# Nanobody mutations against sensory transduction protein RegX3

The target, bacterial RegX3: MILLLDERQQEELAQYLLERTTKTRTETMCFHLKHNWKQDSPLTEFQEGDLYICLEYRRVIVHEQEIALTIKEFDILLLLIMNPNRVFTYEVIMDLVWNEDYTYYSRKAINNHVCNLRKKLKTEPGDPDYIKSVTGIGYKFALP

The starting nanobody, numbered sequentially rather than by an antibody scheme: EVQLVESGGGLVQAGGSLRLSCVASGITYRLNFMAWYRQPPGNERDWVATIVLGTLNYADSVKGRFTVSRDNAKNTLYLQMNSLEPEDTATYYCWDLRNWIWGQGTLVTVSS

A model of the two together, with the target as the first chain:
């Protein structure tokens, strides 16, 4: 069976391919790609090395491979990459991502999601560890 | 069926202040993925500010003059606009980045 892309899917593919071309020429830049079908609203995009994130499409791409993240995994990654090198405590992550108070079980829940997230972001053995644990405190997004 | 309704626009003299409100109805949630945009007459819609997971960002043209806040108990996002200039004249929209919903807009006119 041949799957046909709808207009939104075609635009997403075209945007991905465009980003890939510009990424090879723009090694350290975070940029916005204006998308006309959304009333000329800029997209909120992040690029760090081979890691690409688009907020509006909730897309994550590593080494040209789209990565499927759960809602919590995506939101954790987004929080951290928007604030590079800032340490987010377990309590703050629970508040901002879960909208819940920190409890006895919160650290385990956060650690499980981050563990899965880190595995998904590591598509090849040489891939960097973008998300760093700060022992006993929380997590941060580490710029290379 | 989330709906966004902006209010608080109006006519104000240069140097004045105005507070816009954006009330989210339908589904109760924290306003964690929201933005303000504005469309000056005859121009494209411009980004003003964003709040995403507690992180605030502002367009350079409004930094230091505009402040975003929220009241989750009222499901309301605010835009406090100070030191208004005629160039701030526009229809202001709130945008829900998660649900891809625009409000109807509220007109702000700044006279000299």
């Amino acid at each position: 069976m041949i799957l046909l892309l709808d207009e939104r899917q075609q635009e997403e593919l075209a945007q991905y391919l465009l980003e890939r071309t510009t990424k090879t020429r723009t090694e350290t830049m975070c940029f916005h790609l204006k998308h006309n079908w959304k009333q000329d609203s800029p997209l909120t995009e992040f690029q760090e090395g081979d890691l690409y994130i688009c907020l509006e499409y909730r897309r994550v791409i590593v080494h040209e491979q789209e990565i499927a993240l759960t809602i919590k995994e995506f939101d954790i990654l987004l929080l951290l990459i928007m604030n590079p090198n800032r340490v987010f405590t377990y309590e703050v992550i629970m508040d901002l991502v879960w909208n819940e108070d920190y409890t006895y079980y919160s650290r385990k829940a956060i650690n499980n999601h981050v563990c899965n997230l880190r595995k998904k972001l590591k598509t090849e053995p040489g891939d960097p560890d973008y998300i760093k644990s700060v022992t006993g405190i929380g997590y941060k997004f580490a710029l290379p | 069926e989330v709906q966004l309704v902006e209010s608080g626009g109006g006519l104000v003299q240069a140097g004045g202040s105005l507070r816009l409100s954006c009330v989210a109805s339908g589904i109760t949630y924290r306003l964690n993925f929201m933005a303000w945009y504005r469309q000056p007459p005859g121009n494209e819609r411009d980004w003003v500010a964003t709040i995403v997971l507690g992180t605030l960002n502002y367009a350079d043209s409004v930094k230091g003059r505009f402040t975003v806040s929220r009241d989750n108990a009222k499901n309301t996002l605010y835009l406090q606009m100070n030191s208004l200039e005629p160039e701030d004249t526009a229809t202001y929209y709130c945008w829900d980045l998660r649900n891809w919903i625009w409000g109807q807009g509220t007109l702000v006119t700044v006279s000299s």

All structures and binding effects here are computed predictions, not measurements, and may be mistaken.

## Step 1: W100->D

The binder's W100, in CDR3, lay against target K38, E56 and Y57 and hydrogen-bonded to the backbone of E56. With aspartate there, the binder's predicted hold on the target loosened greatly.

The variant had no reliable pose, so its contacts could not be read. Losing a broad ring and placing a negative charge near target E56 were both plausible costs. The starting design remained the reference, the best design so far.

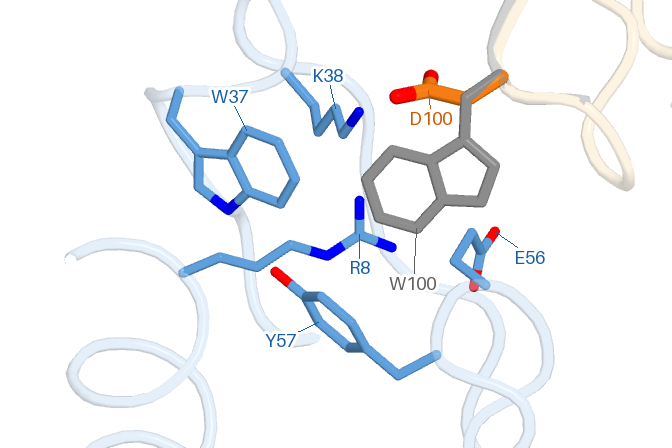
W100->D laid onto the earlier pose near target K38, E56 and Y57, with the old side chain gray, the new one orange and target residues blue. These views use one predicted model apiece and draw its polar contacts as dashes; only those that persist from model to model count as bonds in the text.

## Step 2: W100->V

The same tryptophan, which rested on target K38, E56 and Y57, became valine. Relative to the reference, this was judged likely to be detrimental to binding.

The pose shifted, and V100 touched target C30 instead. Valine was probably too short to cover the old site, and its side chain could not form a hydrogen bond. W100 stayed.

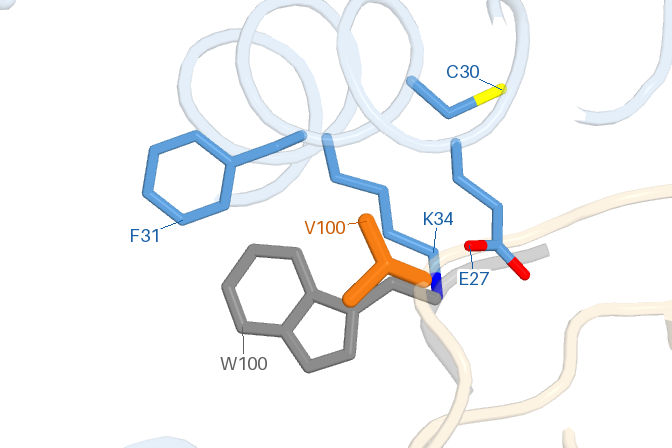
W100->V near target C30, F31 and K34, with the old binder laid onto the new pose.

## Step 3: L53->K

In CDR2, the binder's L53 nestled against the helical target residues D75, L78 and L79. When it became lysine, the complex was predicted to form far less readily.

No dependable pose emerged. Pairing lysine with D75 might look attractive, but the other neighbors were leucines, and burying a charge against them probably cost more than a salt bridge could repay. L53 was retained.

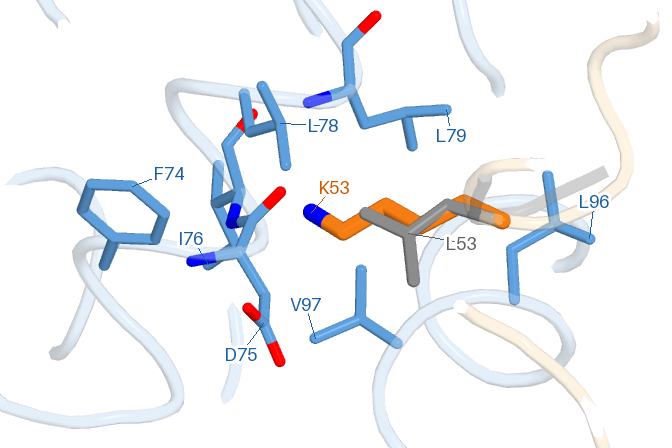
L53->K laid onto the earlier pose, beside target D75, L78 and L79.

## Step 4: R30->I

The binder's R30, in CDR1, leaned on N99 in a target loop. When isoleucine was introduced, predicted binding was essentially unchanged.

I30 leaned on the same residue, which suggested that this contact did not need a positive charge. The reference kept R30.

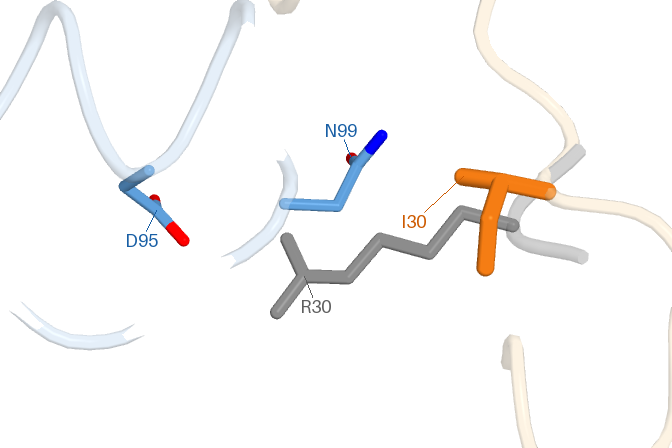
R30->I beside target D95 and N99.

## Step 5: W100->R

Arginine replaced the binder's W100, with its packing on target K38, E56 and Y57 and its bond to the E56 backbone. With this mutation present, the modelled hold on the target tightened.

In a shifted pose, R100 lay along E56 and Y57 and hydrogen-bonded to Y57. The binder's W95 and L97 also came to rest on E56, W95 with a hydrogen bond, while its F33 left target L55. Arginine offered reach and hydrogen-bond donors, and its charge may have suited the acidic neighbor, although no salt bridge appeared. This became the reference.

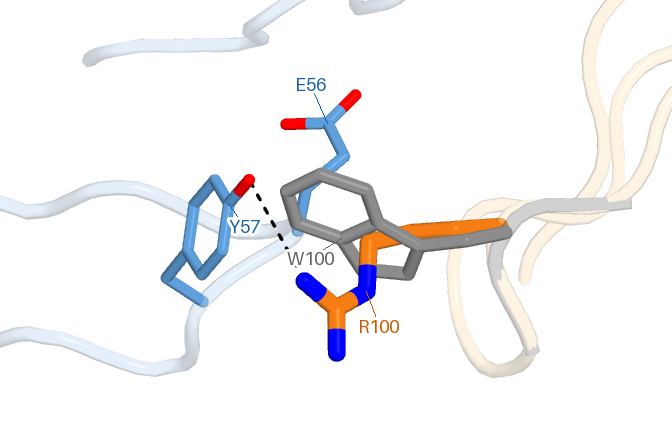
W100->R beside target E56 and Y57, with the old binder laid onto the new pose.

## Step 6: N57->H and R98->Q

The binder's N57, in CDR2, touched target L33. Its R98, in CDR3, formed a salt bridge with target D75 but also sat near the like charge of target R58. Together, the mutations were predicted to benefit binding.

H57 settled on target M82, while Q98 only grazed R58. The binder's F33 returned to target L55, and its T55 moved from M82 to pack against N83 and F88. Binder L53 lost touch with target L78, and W95 lost its bond to target E56. Relief of charge repulsion or the ring's packing on methionine could have outweighed the lost salt bridge, but neither mutation was tested alone. Both were carried forward.

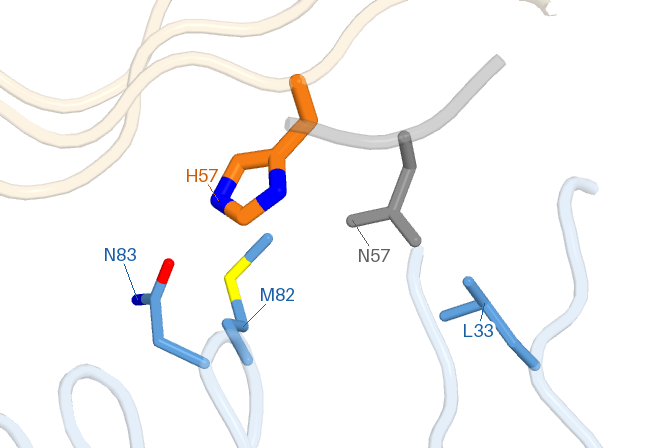
N57->H with target L33, M82 and N83.

## Step 7: T55->N

The binder's T55, in CDR2, hydrogen-bonded to target N83 and packed against N83 and F88. With asparagine in its place, the complex was expected to form less readily.

The pose moved, and N55 bonded to target R86 instead. That apparently did not make up for threonine's combination of a polar bond and snug packing. T55 stayed.

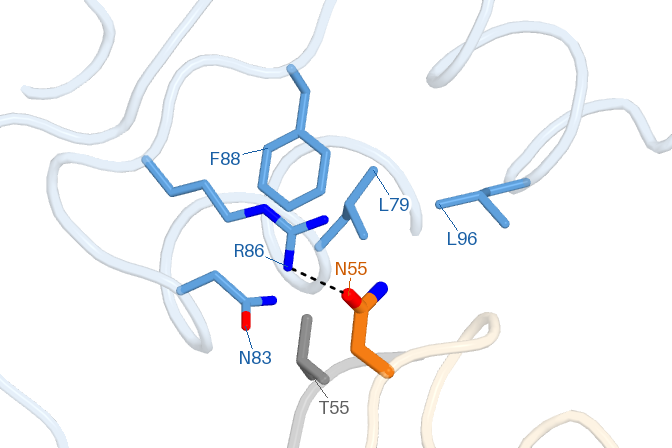
T55->N near target N83, R86 and F88.

## Step 8: R100->D

The binder's R100 rested on target E56 and hydrogen-bonded to Y57. Introducing aspartate severely weakened predicted binding.

D100 found a hydrogen bond to target S41 in an altered pose, and the binder's L97 came away from target L55 and E56. As in step 1, a short acidic side chain seemed a poor match for the area around E56. R100 was kept.

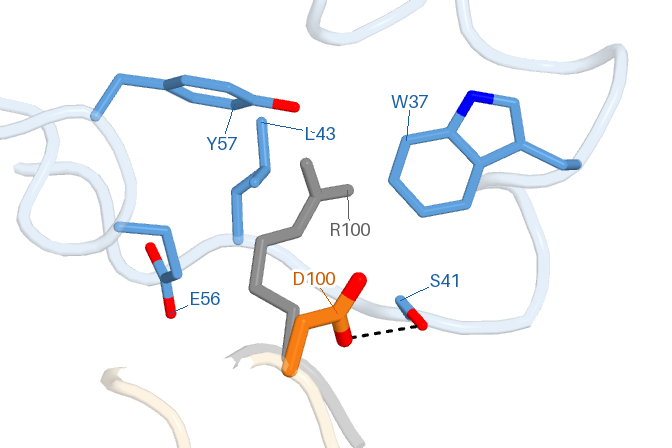
R100->D near target S41, E56 and Y57.

## Step 9: F33->P

In CDR1, the binder's F33 sat against target L55 and L78. With proline there, the computed hold on the target became far looser.

No pose could be trusted. Proline removed a large hydrophobic ring from between the leucines, and its rigid backbone may also have distorted CDR1. The mutation was dropped.

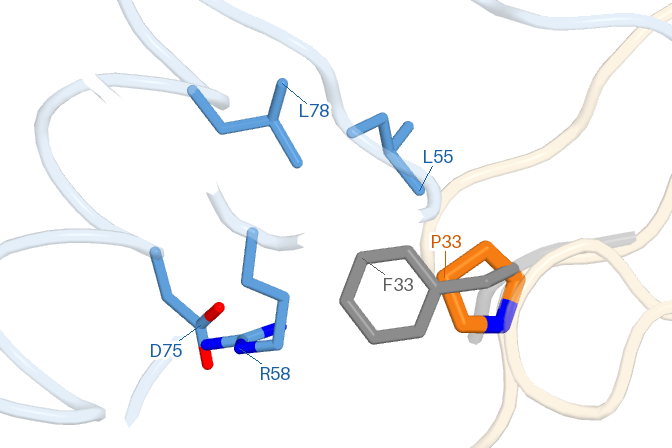
F33->P laid onto the earlier pose, near target L55 and L78.

## Step 10: T50->Q and H57->I

Both positions were in the binder's CDR2, where T50 had no lasting target contact and H57 rested on target M82. The pair was predicted to be highly detrimental to binding.

Q50 merely brushed target M1 and T44, and I57 packed on M1 instead of M82. The binder's L53 regained target L78, but its T55 stopped packing against N83 and F88. CDR2 seemed to have been partly unseated, though the blame could not be assigned to either mutation. Neither was kept.

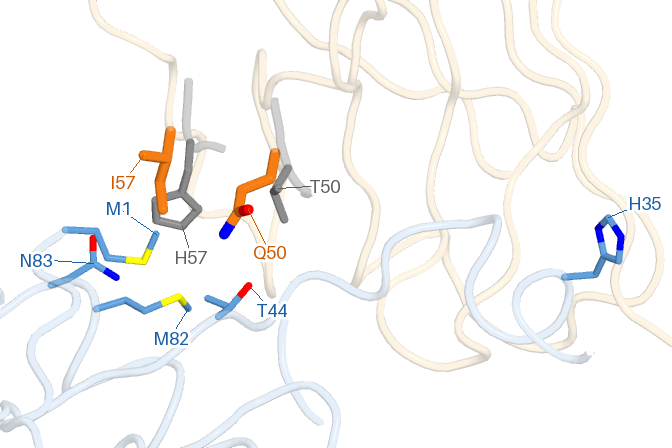
H57->I and T50->Q with target M1, T44, M82 and N83.

## Step 11: L97->A

The binder's L97, in CDR3, lay against target L55 and E56. When it was trimmed to alanine, the complex was predicted to form more readily.

A97 still touched both residues in a shifted pose. The binder's W95 packed against E56 and recovered its hydrogen bond there, while V52 lost contact with target L55. The smaller side chain may have let CDR3 sit more comfortably against this target loop. This variant became the reference.

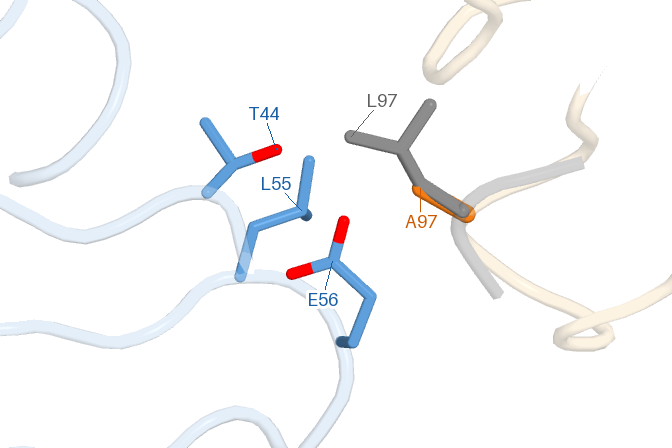
L97->A beside target T44, L55 and E56.

## Step 12: T55->H

Histidine replaced the binder's T55, which was still bonded to target N83 and packed against N83 and F88. Binding in the model was greatly weakened.

The pose shifted. H55 kept the packing but bonded to target R86 instead of N83. A rigid ring may have been awkward here, although these contacts did not explain so large a drop. The reference was unchanged.

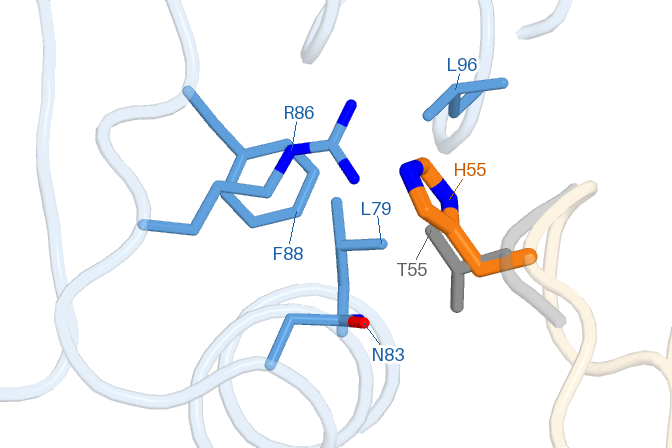
T55->H near target N83, R86 and F88.

## Step 13: T55->Q

Glutamine took the place of the same threonine, beside target N83 and F88. With it present, the predicted hold on the target stayed about the same.

In a shifted pose, Q55 packed against target L79, N83 and F88 and bonded to R86. The binder's H57 also formed hydrogen bonds to target N83 and the M82 backbone. These additions, absent with asparagine or histidine, may have offset the loss of threonine's own bond to N83. With no clear gain, T55 stayed.

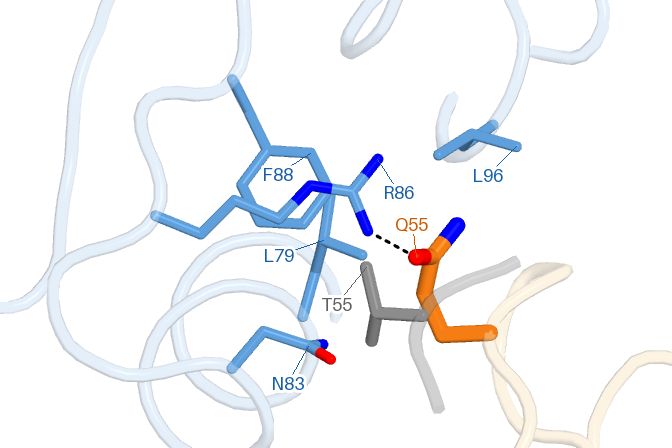
T55->Q among target L79, N83, R86 and F88.

## Step 14: R100->V

The binder's R100 lay along target E56 and Y57, hydrogen-bonded to the latter. Against the reference, valine was predicted to harm binding.

The pose changed, V100 hardly reached E56, and the binder's W95 no longer packed on that residue. As in step 2, valine appeared to lack both the length and the polar group useful here. R100 remained.

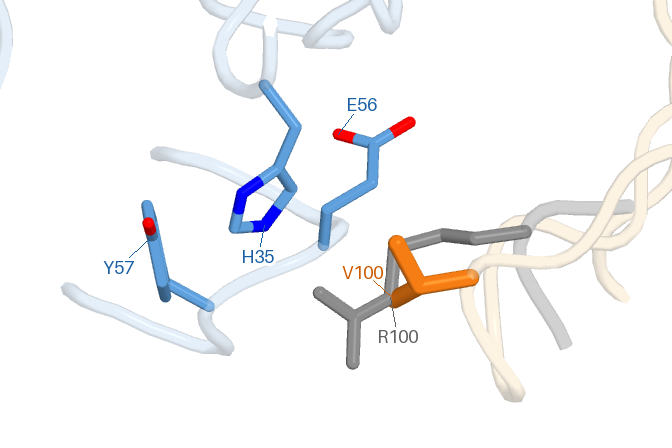
R100->V near target E56 and Y57.

## Step 15: T55->L

The binder's T55, with its bond to target N83 and its packing on N83 and F88, became leucine. The complex was then expected to form less readily.

The binder's new leucine nestled against target L79, F88 and L96 in a shifted pose, and H57 gained the same bonds as in step 13. Unlike glutamine, however, leucine had no side-chain hydrogen bond to offer, and extra hydrophobic contact apparently could not replace one. The mutation was not kept.

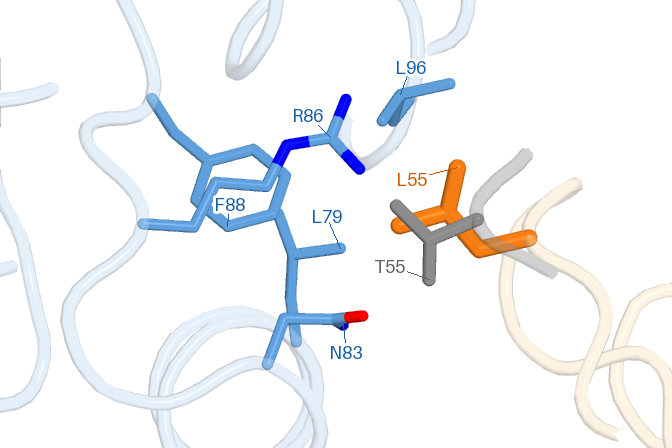
T55->L among target L79, N83, F88 and L96.

## Step 16: A97->L and R100->F

In the binder's CDR3, A97 touched target L55 and E56, while R100 packed on E56 and Y57 and bonded to Y57. When both mutations were introduced, predicted binding weakened.

The pose shifted, and both new residues kept the packing partners, but F100 made no hydrogen bond. The binder's V52 regained target L55, while W95 lost its packing and its bond to E56. This largely reversed step 11, so the leucine alone might have accounted for the decline, leaving the effect of phenylalanine uncertain. Neither was kept.

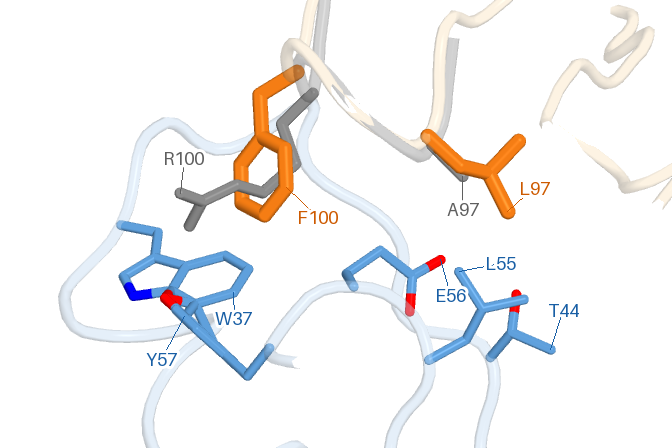
R100->F and A97->L near target L55, E56 and Y57.

## The final design

The best design was the reference from step 11, carrying N57->H, L97->A, R98->Q and W100->R. It was predicted to bind far better than the start, and its interface was modelled with confidence.

Final sequence: EVQLVESGGGLVQAGGSLRLSCVASGITYRLNFMAWYRQPPGNERDWVATIVLGTLHYADSVKGRFTVSRDNAKNTLYLQMNSLEPEDTATYYCWDAQNRIWGQGTLVTVSS

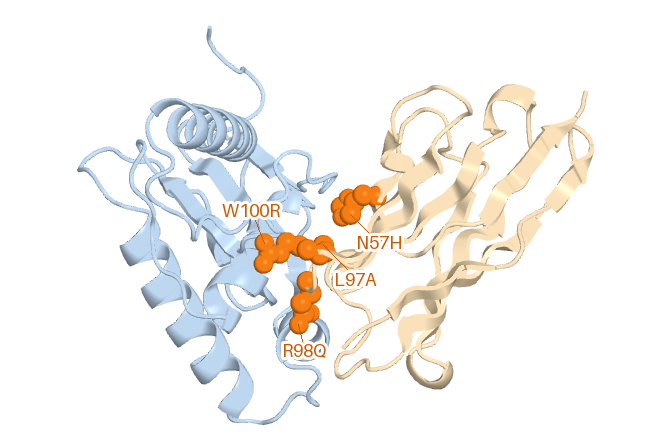
The whole final complex, with the target pale blue, the binder pale orange and side chains that differ from the start as orange spheres.

## What RegX3 wants from a binder

The predictions favored hydrophobic cover for target L55, L78, L79 and M82, supplied by the binder's F33, V52 and L53, with H57 also resting on M82. Proline at binder position 33 and lysine at 53 were both very costly. Beside target N83 and F88, binder position 55 did best with a side chain that both packed and hydrogen-bonded. Threonine and glutamine served about equally, whereas asparagine, leucine and especially histidine fell short.

At target E56 and Y57, the predictions favored a long hydrogen-bond donor at binder position 100, arginine over tryptophan. Valine and above all aspartate were the ones to avoid. A small residue at binder position 97 was preferred to leucine, and came with W95 bonded to E56. Binder W95, Y37 and W102 also packed around target P42, but were never varied.

Charge was not needed everywhere. Binder position 30 tolerated isoleucine, and the salt bridge from position 98 to target D75 was dispensable, at least when Q98 came together with H57.